The binder covers a helical surface of the HTH CENPB-type domain of human Tigger transposable element-derived protein 2, where a patch of aromatic and aliphatic side chains is bordered by charged and polar ones. All structures and outcomes here come from a prediction model and its scoring of the interface, and none has been confirmed by experiment.

Target sequence: KRKSMKSSTYEELDRVMIEWFNQQKTDGIPVSGTICAKQAKFFFDALGMEGDFNASSGWLTRFKQRHGIPKAA

Starting binder sequence: DTPRQIRMARKFIRDLQAVRSAFEKTRAESKDPETIEKIEIVLRIIRNVIRKLESMLAHPDAESYEATDDFLSMARSLIPFFQKFLKKVLQ

The predicted pose of the binder on its target:
Amino acid sequence: KRKSMKSSTYEELDRVMIEWFNQQKTDGIPVSGTICAKQAKFFFDALGMEGDFNASSGWLTRFKQRHGIPKAA
Amino acid sequence: DTPRQIRMARKFIRDLQAVRSAFEKTRAESKDPETIEKIEIVLRIIRNVIRKLESMLAHPDAESYEATDDFLSMARSLIPFFQKFLKKVLQ
Repeated sequence: KRKSMKSSTYEELDRVMIEWFNQQKTDGIPVSGTICAKQAKFFFDALGMEGDFNASSGWLTRFKQRHGIPKAA
Repeated sequence: DTPRQIRMARKFIRDLQAVRSAFEKTRAESKDPETIEKIEIVLRIIRNVIRKLESMLAHPDAESYEATDDFLSMARSLIPFFQKFLKKVLQ
């Protein structure tokens, strides 16, 4: 493993977000792109990540692609 | 902030502290590095949410009513999320 992978990074955000998303799916709770963005910003802030989070800038799109989440909603 | 917001913040701190303790115990007992890494991410989130809640109690006028209410709503949803996550990790 590389020495930098455990900082508060988008890798960590991705990990907690997919766990959250899978839990919503298991519970039958529909998740819109807006709900995903709000949740991701909350985790971003709670992880103490630096910079401005802008979920509309493409991170959310790449998150959905990385985890096979449909774009139609 | 309002007496209701103060009660909510105190309750959420207690619930989050209990969840944190359970994750810390699970981390100490785990031999799986992947599980330990997942727990460490969760513990960082829990600690920072608790710190924010404690700050809200110590400085009730630092944020608007709406900002406080929005944070409490998001924090409320985290407790069952972490509880379910803990059950999954223990399986």

The 91-residue minibinder meets the target with its second and third helices. Each mutant is made from and compared with the template, meaning the best design so far.

The first mutant changes binder Lys38 to Leu in helix 2, where the lysine only grazes target Arg15. It is slightly superior by the score and becomes the template. The leucine rests against Arg15, and binder Glu34 gains a backbone hydrogen bond to that arginine. The benefit may come from removing a positive charge beside another positive charge.

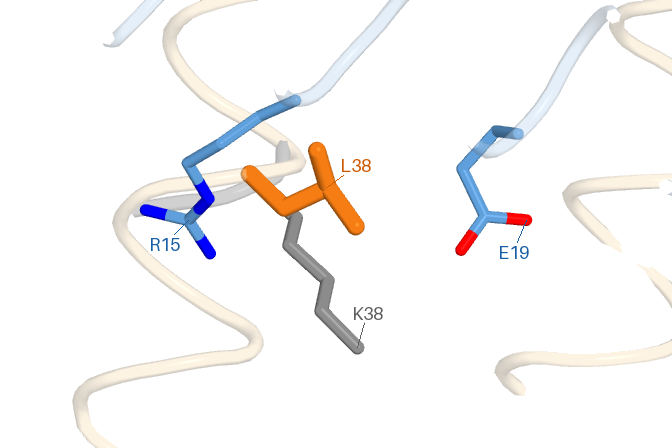
Binder Lys38 to Leu, with the old side chain in gray, the new one in orange, and target Arg15 and Glu19 in blue. Throughout, dashed lines are the polar contacts of just the one model drawn; some don't hold up in repeat predictions, and the text doesn't count them.

In helix 3, Phe81 to Leu, Lys84 to Leu and Lys88 to Glu come together. The phenylalanine lies among target Val16, Glu19, Trp20, Gln23 and Phe43, while the lysines form salt bridges with target Asp27 and Glu19, respectively. The combination is predicted to destabilize the complex and is dropped. Binder Leu81 no longer reaches Val16 or Gln23, both salt bridges vanish, and binder Glu88 faces the like charge of Glu19. Poorer packing and repulsion could both contribute.

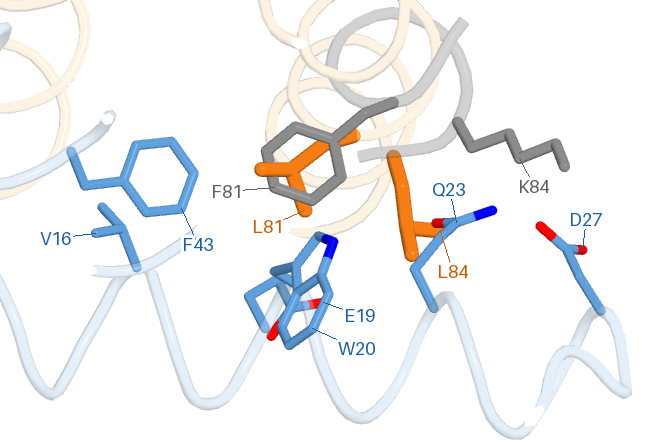
Binder Phe81 to Leu and Lys84 to Leu, with target Val16, Glu19, Trp20, Gln23, Asp27 and Phe43.

The next mutant combines binder Arg44 to Gly, Asn48 to Tyr and Phe85 to His. On the target, the arginine contacts Ser8, Glu12 and Leu47, the asparagine hydrogen-bonds to the Ala46 backbone, and the phenylalanine leans on Glu19. The score is essentially unmoved, so the template stays. Glycine gives up the arginine's contacts, tyrosine lies against target Asp45 and Ala46, and histidine still meets Glu19. Gains and losses may cancel.

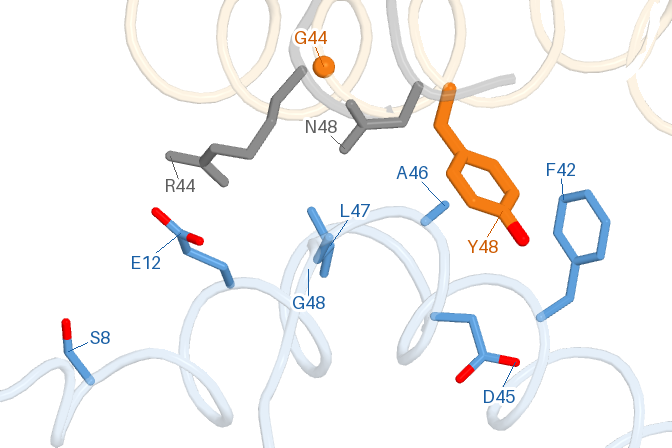
Binder Asn48 to Tyr and Arg44 to Gly, with target residues including Ser8, Glu12, Asp45, Ala46 and Leu47.

Binder Asp70 to Gln, Phe81 to Thr and Phe85 to His replace an aspartate with no steady partner and the two rings beside target Glu19. This set is expected to hurt and is not kept. The glutamine just reaches target Lys38 and the histidine skims Glu19, while the threonine retains only glancing contacts. As with leucine, losing the large ring at position 81 is a plausible cause, though neither mutant isolates it.

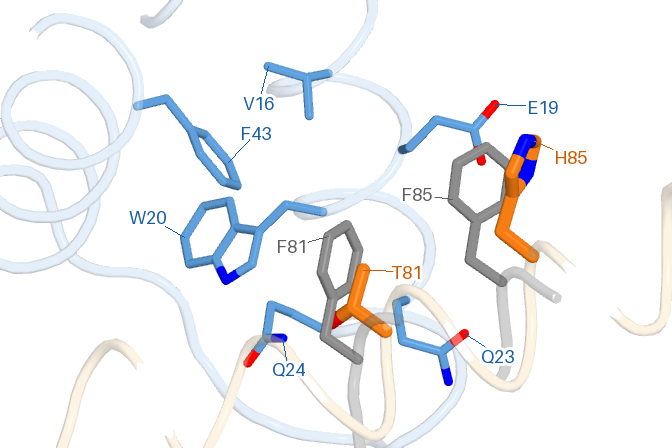
Binder Phe81 to Thr and Phe85 to His, with target Val16, Glu19, Trp20, Gln23, Gln24 and Phe43.

Another mutant carries binder Glu37 to Arg, Asp70 to Tyr and Leu78 to Asn. The glutamate pairs with target Arg15, the aspartate has no lasting contact, and the leucine sits against target Phe42 and Phe43. Together the mutations are predicted to stabilize the complex, and all three enter the template. The arginine forms a salt bridge with target Glu11 despite lying near Arg15, and the tyrosine brushes target Lys38. The asparagine stays against Phe42 and adds a hydrogen bond to target Gln39. The new polar pairings may explain the gain, but no single mutation can be credited.

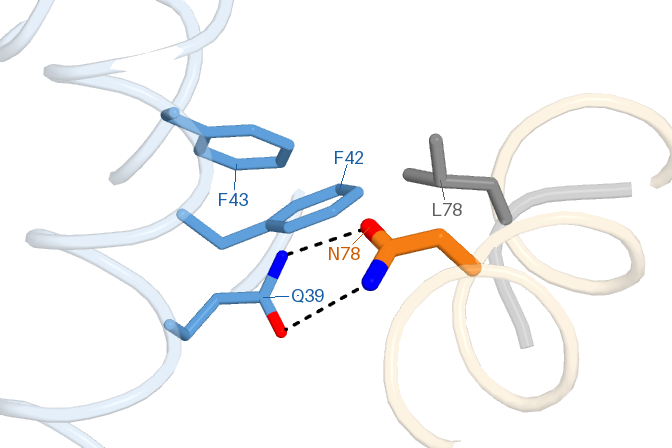
Binder Leu78 to Asn, with target Gln39, Phe42 and Phe43.

Binder Asp1 to Met, Arg44 to Lys and Phe71 to Tyr follow. The aspartate lies outside the interface, the arginine pairs with target Glu12, and the phenylalanine meets target Phe42. By the score this mutant is slightly superior, and it becomes the template. The methionine finds no partner, the lysine keeps the salt bridge and touches target Leu47, and the tyrosine stays on Phe42. Binder Met74 also settles against target Lys38, so small packing adjustments may be responsible.

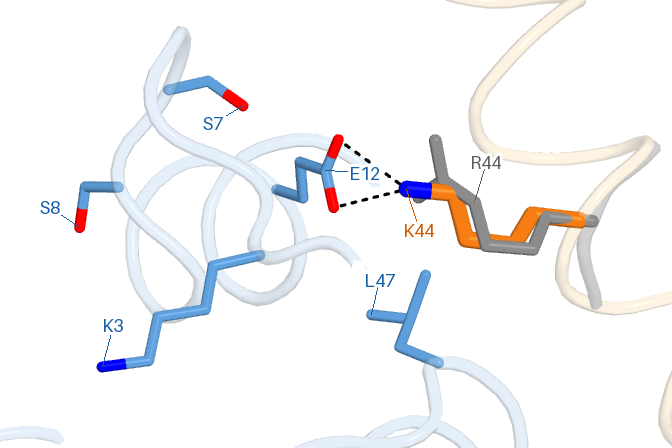
Binder Arg44 to Lys, with target residues including Ser8, Glu12 and Leu47.

Binder Leu38 to Asp, made alone, replaces the side chain resting on target Arg15. The predicted effect is neutral, and leucine is retained. The aspartate forms a salt bridge with Arg15. Since a hydrophobic and an acidic residue do about equally well, the earlier gain here probably owes more to removing lysine than to adding leucine.

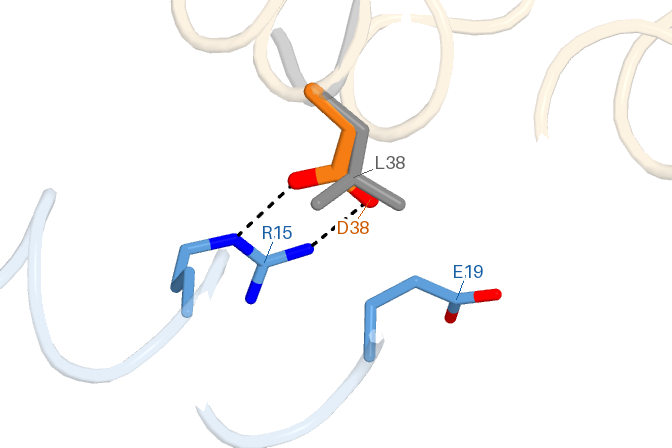
Binder Leu38 to Asp, with target Arg15 and Glu19.

In helix 1, binder Ile6 to Met alters a residue with no lasting target contact. The mutant scores level with the template and is set aside. The methionine does not engage the target either, which likely explains the result.

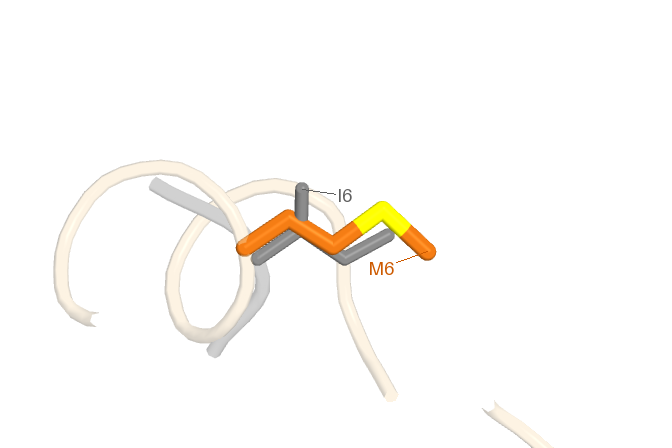
Binder Ile6 to Met, with no target residue near enough to draw.

Binder Pro3 to Lys and Ala18 to Asp in helix 1 join Glu54 to Arg in helix 2, all at positions outside the interface. They are expected neither to help nor to hurt, and the template stands. None of the new side chains finds a target partner, so their charges probably matter little.

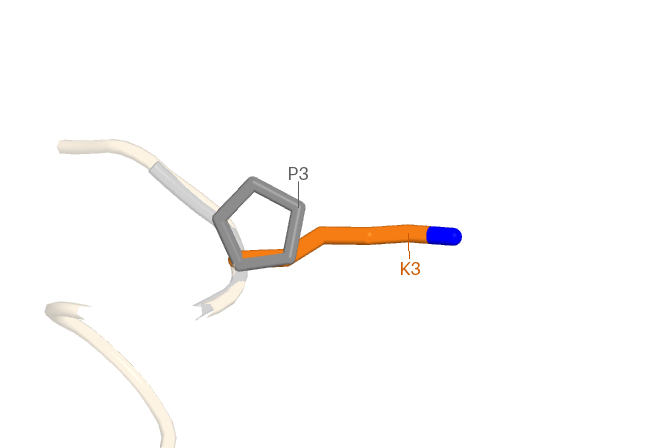
Binder Pro3 to Lys, with no target residue within drawing range.

Binder Glu34 to Gln, Met74 to Phe and Asn78 to Ser span both contact helices. On the target, the glutamate pairs with Arg15, the methionine lies across Lys38, Gln39 and Phe42, and the asparagine hydrogen-bonds to Gln39. The mutant is slightly inferior by the score and is discarded. Phenylalanine keeps the methionine's partners, but glutamine loses the salt bridge and serine the hydrogen bond. Either polar loss could account for the small cost.

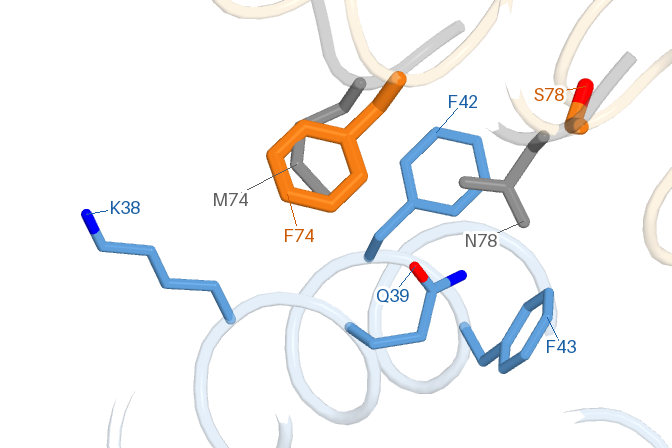
Binder Met74 to Phe and Asn78 to Ser, with target Lys38, Gln39, Phe42 and Phe43.

Next, binder Ala62 to Asp changes a loop residue with no target partner, while Ala75 to Val and Pro80 to Ala change residues that graze target Phe42 and Gln23, respectively. Predicted stability is about the same, and none is adopted. Valine sits more fully against Phe42 and alanine still skims Gln23, but binder Met74 loses contact with target Lys38, perhaps offsetting the added packing.

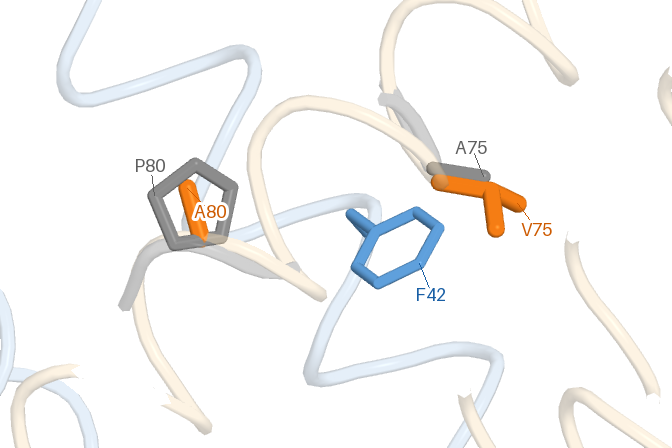
Binder Ala75 to Val and Pro80 to Ala, with target Phe42.

Binder Arg27 to Lys, Asp61 to Gly and Pro80 to Val affect helix 1, a loop and helix 3. Only the proline reaches the target, lightly, at Gln23. The score hardly shifts, leaving the template in place. Valine makes the same faint contact and the other two make none, suggesting that these positions are peripheral.

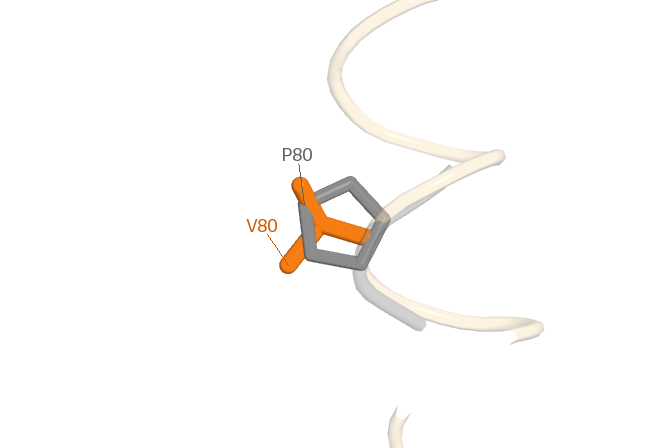
Binder Pro80 to Val, with no target residue close enough to show.

Binder Asn48 to Trp replaces the side chain that hydrogen-bonds to the backbone of target Ala46. No appreciable change is predicted, and asparagine stays. The tryptophan covers target Asp45 and Ala46, much as tyrosine does, so ring packing may make up for the missing bond.

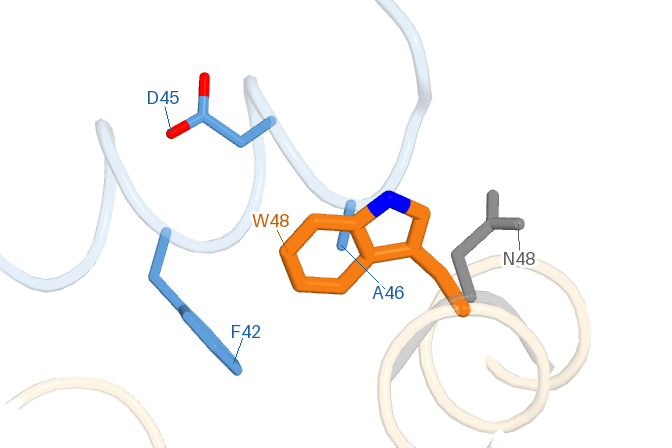
Binder Asn48 to Trp, with target Phe42, Asp45 and Ala46.

Binder Tyr71 to Trp, Pro80 to Lys and Lys84 to His all fall in helix 3. On the target, the tyrosine meets Phe42, the proline brushes Gln23, and the lysine lies along Gln23 while pairing with Asp27. These mutations are expected to hurt and are left out. Binder Trp71 and Lys80 keep the old contacts, while His84 trades the salt bridge for hydrogen bonds to Gln23 and Asp27. The lost charge may matter, as in the mutant with leucine there, although the other mutations could contribute.

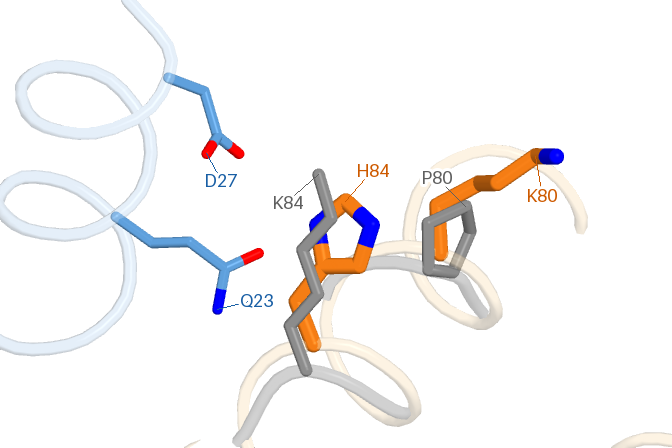
Binder Lys84 to His and Pro80 to Lys, with target Gln23 and Asp27.

The best design carries Asp1 to Met, Glu37 to Arg, Lys38 to Leu, Arg44 to Lys, Asp70 to Tyr, Phe71 to Tyr and Leu78 to Asn. It is far superior to the start by the score, and its interface is predicted with confidence.

Final binder sequence: MTPRQIRMARKFIRDLQAVRSAFEKTRAESKDPETIRLIEIVLKIIRNVIRKLESMLAHPDAESYEATDYYLSMARSNIPFFQKFLKKVLQ

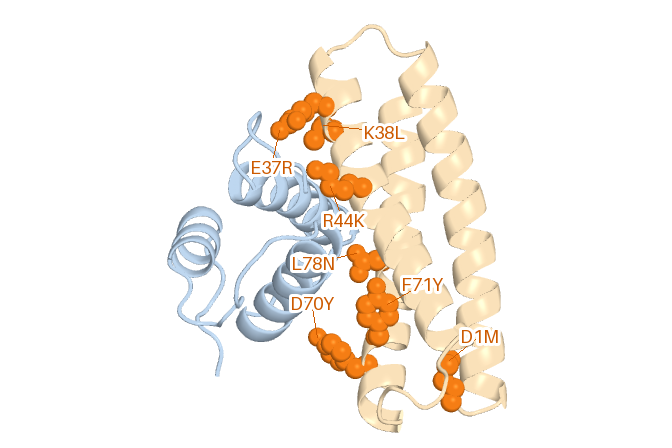
The whole final complex, with the target in pale blue, the binder in pale orange, and side chains that differ from the start as orange spheres.

The predictions favor a binder with a hydrophobic center: Phe81 against target Val16, Trp20 and Phe43, Ile45 against target Val16, Phe43, Ala46 and Leu47, and Val49, Tyr71 and Met74 around target Phe42. Ile45 and Val49 are never varied, so their roles rest on contacts alone. Around that center, the favored design pairs binder Asn78 with target Gln39, binder Glu34 with target Arg15, and binder Lys44, Lys84 and Lys88 with target Glu12, Asp27 and Glu19, respectively. Binder position 38 accepts leucine or aspartate, and position 48 accepts asparagine or a large ring. The predictions lean against lysine at binder position 38, a smaller side chain at 81, and loss of positive charge at 84 or 88, though the evidence for those three helix 3 positions comes only from combined mutations.